# Mutations in a minibinder against the bacterial cell division ATP-binding protein FtsE

The starting design is a 64-residue minibinder with a single strand between two helices. In the model, this strand pairs through backbone hydrogen bonds with FtsE strands on either side, while the helices add peripheral contacts.

FtsE target: MFHVSKSYVAGTYALRDVSLEFRRGEFVFLTGASGAGKTSLLRLVFAAERPSEGQIVVLGRNASRLSPRSVPELRRRIGVVFQDFKLLARRTVEENVALALDVVATPRRVARTRVFEMLKQVGLQHRRYQSPLSLSGGEQQRVAIARALINEPEILLADEPTGNLDPDLTIEIMDLIADTATRGTTVIVATHDQTILGRYRKRTVRLENGRVIEDRAAPGSAP

Starting binder: MSEERRRALRELERLFAQLRREFGGELIIVIEVPSDNAADIRERIRSLRSLLREFRRRLRRRRR

In silico complex, binder last:
């Protein structure tokens, strides 16, 4: 049990008076300046922290009241992508993706095949035995996305997933994430990149000082 | 004001439980961090009741 996030959010969520609902299969941007509450909101959804007041329901569970035993079960249904990749440098690309697979008795050959096909989808099958340290930032992020998706999560949370990438790689990564939503996964992307927000034109929730100041529907969706 | 807020919060909690039972598979994430202000909480209650009515209408249409 590791509490690194506690030291960065010690004693406070930077959220107040927030009322949001997301439907299955939605793609939603979460935007706002640094410190506006985006990461805190994602941590609540991931059940990494509990609200001091209020309630959070995720995948039919009241996440504000989950026992410590129930939290890992919820988290297995949620994929997470971070700006800083969080890859294990002492493991190969293949091994990093495989860590996310269900640890229940998957035959090794079946697991290897699933990982290879996922790496192929993100364009890294030729790098599967290399260390993440030999990869570019864009390649490292594609590994992190593969890891987040290999268990076919119901929710994908991405916290500034392109913040370390150049413009061309940003488009490639965002196209990969958006394709996940077309297959029915609920996707929340935290970003402040106006080019992304303009290009993908999805529902956008803007935070300021821990409050929702705008919740704009995707263009062309019916009210 | 404090009692008014507490009453509103109890109603919000009850409606929240109802939404979870009825919306189960459609509302994958719901977040409610309440206001300090009972009027804001009552406005949220009205919004959730509207959403519940919308969902119920969709269920009736699917039975045709």
């Amino acid at each position: 049990m590791f509490h690194v996030s506690k030291s960065y959010v010690a004693g406070t969520y930077a959220l107040r008076d927030v009322s949001l609902e997301f439907r299955r299969g939605e793609f939603v941007f979460l935007t706002g300046a640094s410190g506006a509450g985006k990461t805190s909101l994602l941590r609540l959804v991931f059940a990494a922290e509990r609200p001091s007041e209020g309630q959070i329901v995720v995948l039919g569970r009241n996440a504000s009241r989950l026992s410590p035993r129930s939290v890992p079960e919820l988290r297995r249904r949620i994929g997470v992508v971070f700006q800083d990749f969080k890859l294990l440098a002492r493991r190969t690309v293949e091994e990093n993706v495989a860590l996310a697979l269900d640890v229940v008795a998957t035959p090794r050959r079946v697991a290897r095949t699933r990982v290879f096909e996922m790496l192929k989808q993100v364009g890294l099958q030729h790098r599967r035995y290399q260390s993440p340290l030999s990869l570019s930032g864009g390649e490292q992020q594609r590994v992190a996305i593969a890891r987040a998706l290999i268990n076919e999560p119901e929710i994908l949370l991405a916290d500034e997933p392109t913040g370390n990438l150049d413009p061309d790689l940003t488009i490639e990564i965002m196209d990969l994430i958006a394709d996940t939503a077309t297959r029915g996964t609920t996707v929340i992307v935290a970003t402040h990149d106006q080019t992304i927000l303009g290009r993908y034109r999805k529902r956008t929730v803007r935070l300021e000082n821990g409050r929702v100041i705008e919740d704009r529907a995707a263009p062309g969706s019916a009210p | 004001m404090s009692e008014e807020r507490r009453r509103a919060l109890r109603e919000l909690e009850r409606l929240f439980a109802q939404l979870r039972r009825e919306f189960g598979g459609e509302l994958i994430i719901v977040i409610e961090v309440p206001s300090d202000n009972a009027a804001d909480i009552r406005e949220r209650i009205r919004s959730l009741r509207s959403l519940l009515r919308e969902f119920r209408r969709r269920l009736r249409r699917r039975r045709r």

All structures and outcomes here are computed predictions, and real binding may differ. Mutations are always in the binder, and each mutant is compared with the working design, the best so far.

## 1. L27W and I31T

Binder loop residue L27 grazes target E21, F22 and R23, while strand residue I31 packs against target L41 and I56. The mutant is predicted to bind worse, with no reliable placement on FtsE. Threonine may weaken the hydrophobic packing, or tryptophan may crowd the loop.

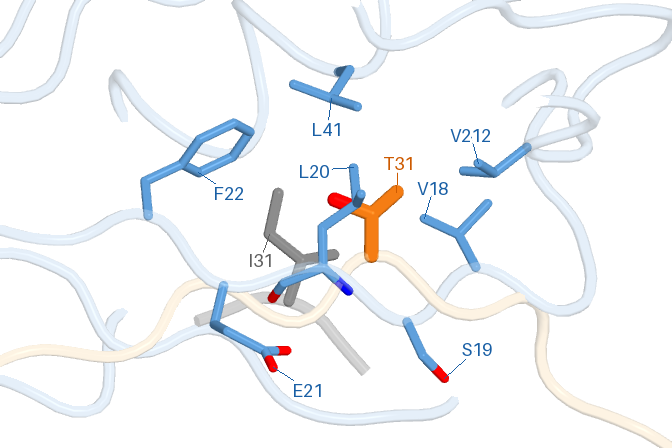
I31T, overlaid on the earlier design's pose near target L20, F22 and L41, with the old side chain gray, the new one orange and target residues blue. In every panel, a dashed line is a polar contact in that particular model; only those that persist from model to model count as bonds in the text.

## 2. I29F

The binder's strand residue I29 nestles against target F22, V45 and I155. Phenylalanine brings a predicted loss, and the binding mode becomes uncertain. Although still hydrophobic, the rigid ring probably fits this space poorly.

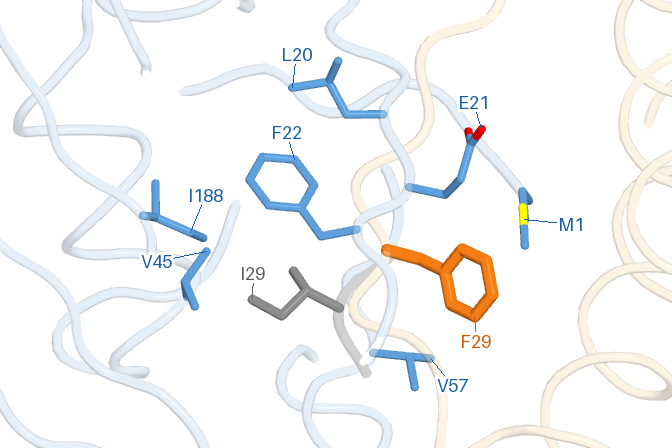
I29F near target F22, V45 and I188.

## 3. V30T and I31F

Binder V30 pairs its backbone with target V57, and I31 rests on target L41 and I56. Predicted binding worsens, again without a dependable pose. The ring may be too large, or threonine too polar; the pair does not distinguish these.

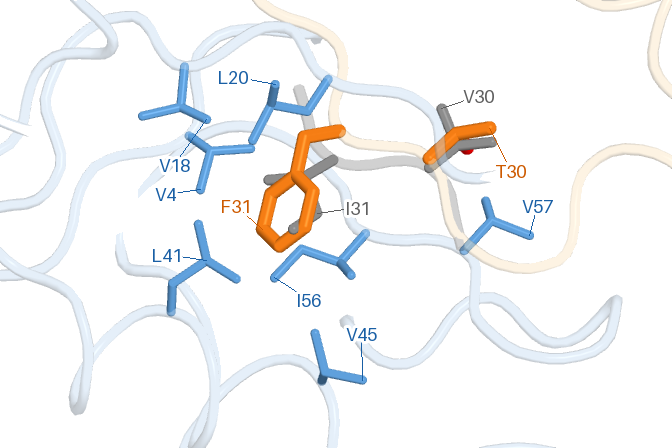
I31F and V30T near target L41, V45, I56 and V57.

## 4. R20N and E32S

Binder R20, on the first helix, touches target V57. Strand residue E32 hydrogen-bonds to target S19 and lies near the like-charged target E21. Predicted binding is essentially unchanged. N20 adds a hydrogen bond to the backbone of target G60, while S32 keeps only its backbone pairing with target Q55, so gains and losses may cancel.

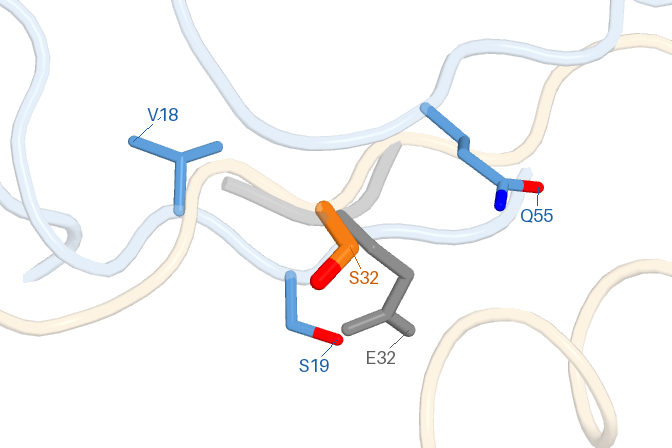
E32S beside target V18, S19 and Q55.

## 5. R5K and I28D

Binder R5 forms a salt bridge with target E53, and strand residue I28 packs among target R23, R24, L59, I155 and T186. The prediction is about level. K5 loses the bridge, but D28 retains the backbone pairing, forms a salt bridge with target R24 and hydrogen-bonds to target T186. These polar partners may explain why a charge is tolerated.

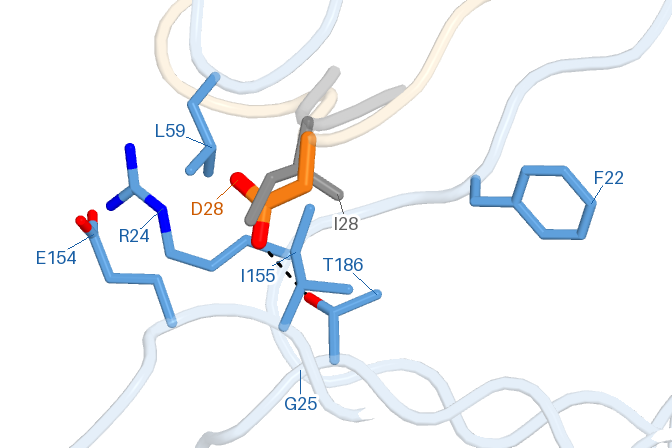
I28D among target R24, L59, I155 and T186.

## 6. G25E and V30Y

Binder G25, ending the first helix, makes a backbone hydrogen bond to target R24, and V30 pairs with target V57. The result is a predicted gain, and both mutations enter the working design. The backbone bonds persist, while Y30 packs on target L20 and E21 and hydrogen-bonds to target S19. Its wider coverage may help, though E25 could also contribute.

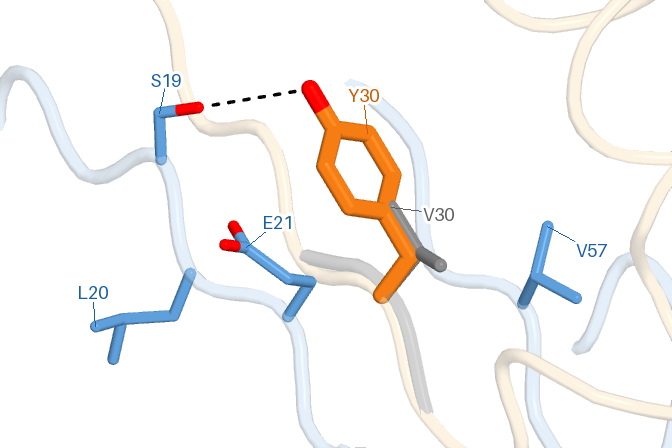
V30Y beside target S19, L20, E21 and V57.

## 7. F16A

From the binder's first helix, F16 leans on target Q55, I56 and V57. Alanine is predicted to bind better and is carried forward. It touches only target Q55, while binder Y30 trades its contacts with target S19 and L20 for packing on V57. Removing the ring plausibly relieves crowding.

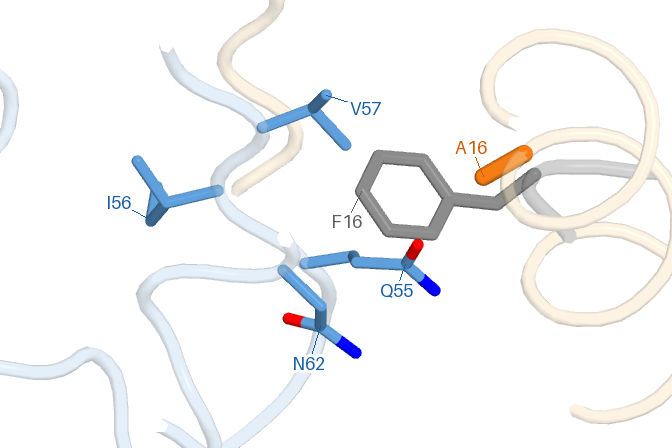
F16A near target Q55, I56 and V57.

## 8. A16Y

Binder A16 contacts only target Q55. Tyrosine causes a large predicted loss. It reaches that same residue and binder V33 gains packing on target V18, so the contacts alone do not explain the drop. With the phenylalanine result, it suggests that aromatic bulk is unwelcome here.

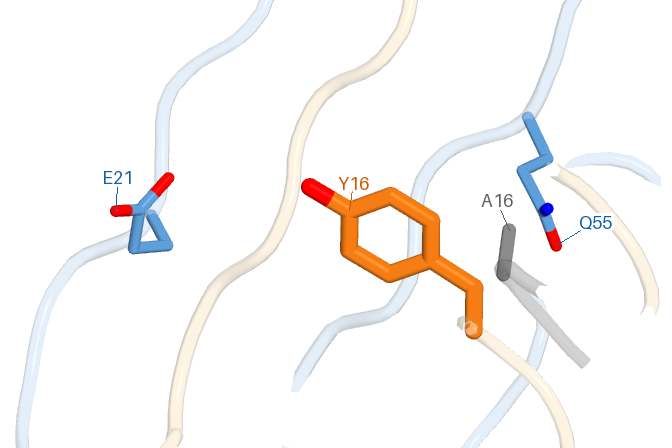
A16Y near target E21 and Q55.

## 9. E54D

Binder E54, on the second helix, has no persistent target contact. Shortening it makes little predicted difference. D54 also stays clear of FtsE and preserves the charge, which probably accounts for the tolerance.

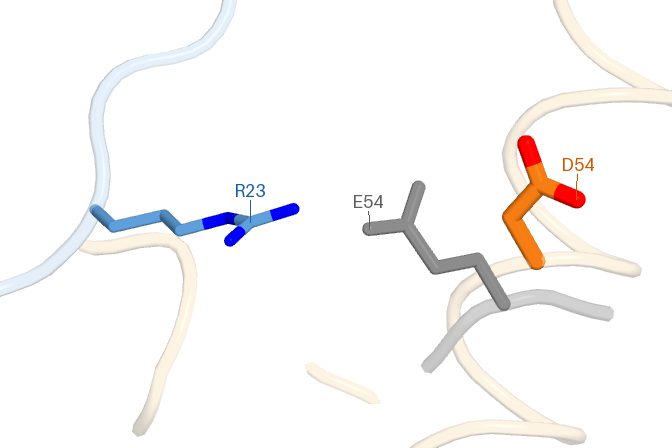
E54D with target R23.

## 10. F55P

Binder F55, also on the second helix, packs on target R23. Predicted binding holds steady. Proline gives up that contact, and binder R20 leaves target N62. Since proline usually disrupts helices, this region seems to contribute little to the modelled interface.

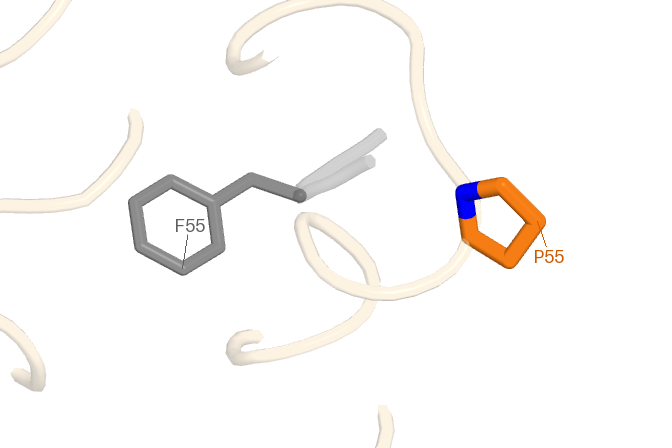
F55P, with the old binder overlaid on the new pose and no target residue close enough to draw.

## 11. E32Y and F55L

Binder E32 packs against and hydrogen-bonds to target S19, while F55 touches target R23. This mutant is predicted to bind better and becomes the working design. Y32 keeps the packing and backbone pairing but loses the hydrogen bond to target S19, which binder Y30 regains. Binder E13 and R20 reach target Q55 and R61, respectively. L55 makes no lasting contact, so the tyrosine is the likelier contributor, though it is not tested alone.

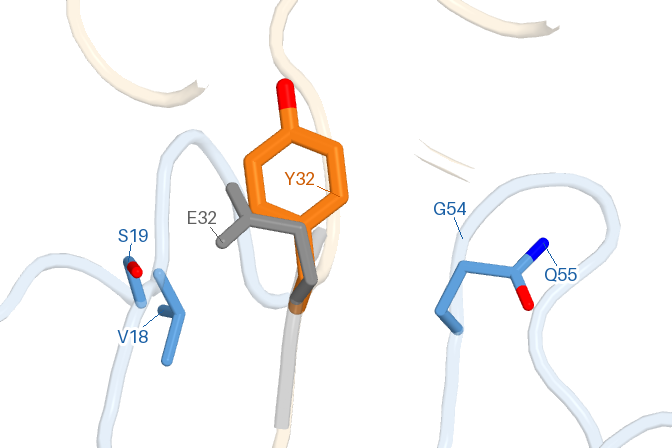
E32Y beside target S19, G54 and Q55.

## 12. Y30V and R58E

Binder Y30 covers target L20, E21 and V57 and hydrogen-bonds to target S19. R58, on the binder's second helix, sits near the like-charged target R23. A large predicted loss follows, with no trustworthy pose. Losing the ring's coverage may outweigh any relief of repulsion, but the charge reversal could itself be harmful.

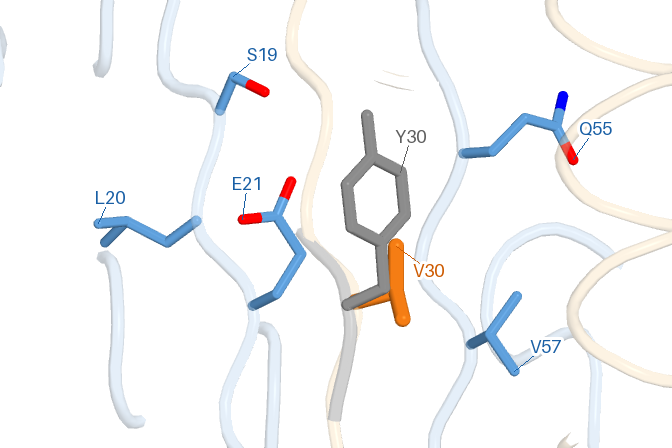
Y30V near target S19, L20, E21 and V57.

## 13. L12Q and L27I

Binder L12, on the first helix, brushes target Q55, and L27 packs on target E21. The pair gives a predicted gain and is kept. Q12 remains marginal, whereas I27 also reaches target R23, with which binder E26 now forms a salt bridge. Binder Y30 releases target S19 and L20. A better-seated loop may be responsible, though neither mutation is isolated.

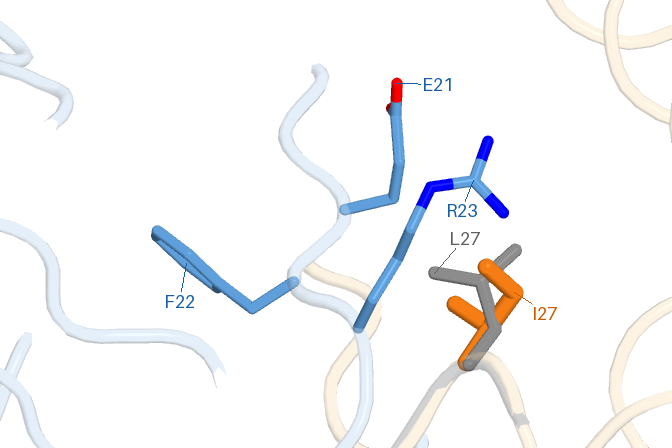
L27I beside target E21, F22 and R23.

## 14. Y30V and E54R

Binder Y30 now packs on target E21 and V57, while E54 has no stable partner on FtsE. The mutant is predicted to bind far worse. V30 retains the tyrosine's partners and R54 finds none. Binder Y32 gains target E21, but R20 loses target R61 and N62. Both valine reversions fare badly, implicating the missing ring, although each accompanies a charge reversal.

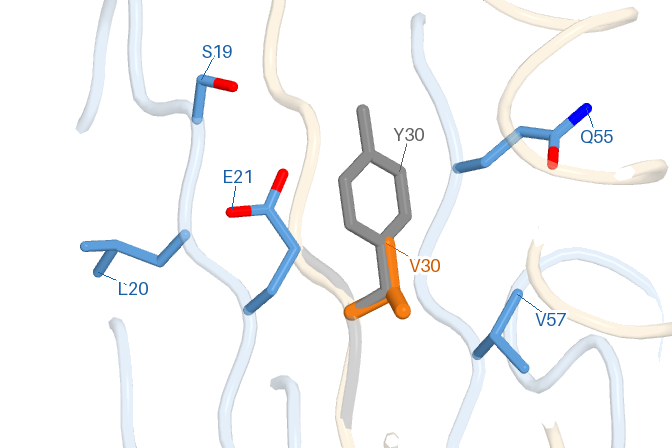
Y30V near target E21, Q55 and V57.

## 15. R20Q and E25N

Binder R20 lies along target V57, G60, R61 and N62. E25 forms a salt bridge with target R24 but sits near the like-charged target E154. There is no appreciable predicted change. Q20 gives up target R61 and N62 while hydrogen-bonding to the G60 backbone, and N25 hydrogen-bonds to target R24. These bonds may offset what is lost.

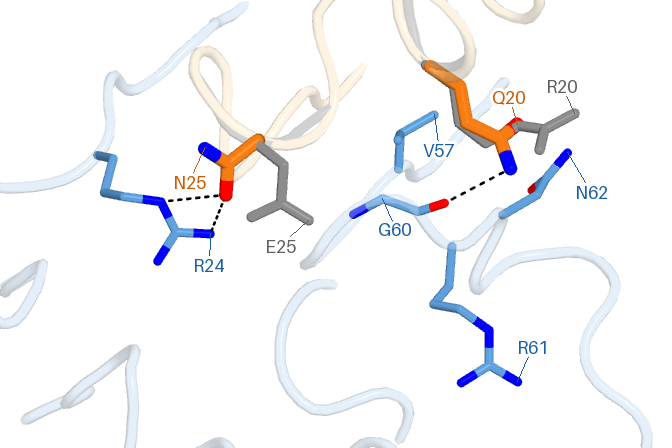
R20Q and E25N near target R24, V57, G60, R61 and N62.

## 16. R44H

On the binder's second helix, R44 forms a salt bridge with target D17 and packs on target S19. Histidine leaves predicted binding much the same. It hydrogen-bonds to target S19 instead, perhaps compensating for the lost bridge.

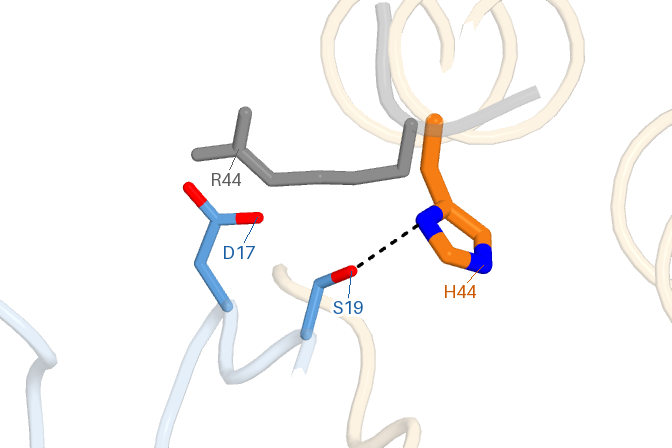
R44H with target D17 and S19.

## The final design and what FtsE favors

The best design is mutant 13, which carries L12Q, F16A, G25E, L27I, V30Y, E32Y and F55L. It is predicted to bind far better than the start, with a confidently modelled interface.

Final binder: MSEERRRALREQERLAAQLRREFGEEIIIYIYVPSDNAADIRERIRSLRSLLRELRRRLRRRRR

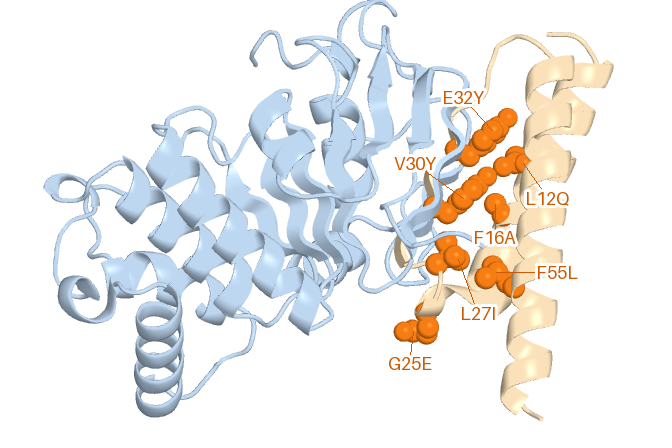
The final complex, with FtsE pale blue, the binder pale orange and side chains that differ from the start as orange spheres.

The predictions favor a binder strand, positions 28 to 33, paired with target D17 to F22 on one side and target Q55 to L59 on the other. Isoleucine suits binder positions 29 and 31, facing the hydrophobic target residues F22, L41, V45, I56 and I155. Tyrosines at binder positions 30 and 32 cover target S19, E21 and V57, and isoleucine at 27 meets target E21 and R23, though each arrives with a second mutation. Binder position 16 does best with a small side chain such as alanine. Polar replacements appear tolerated at binder positions 20, 25, 28 and 44.

The predictions argue against aromatic rings at binder positions 16 and 29. Less certainly, because the evidence comes from paired mutations, they disfavor threonine or phenylalanine at 31 and a return to valine at 30.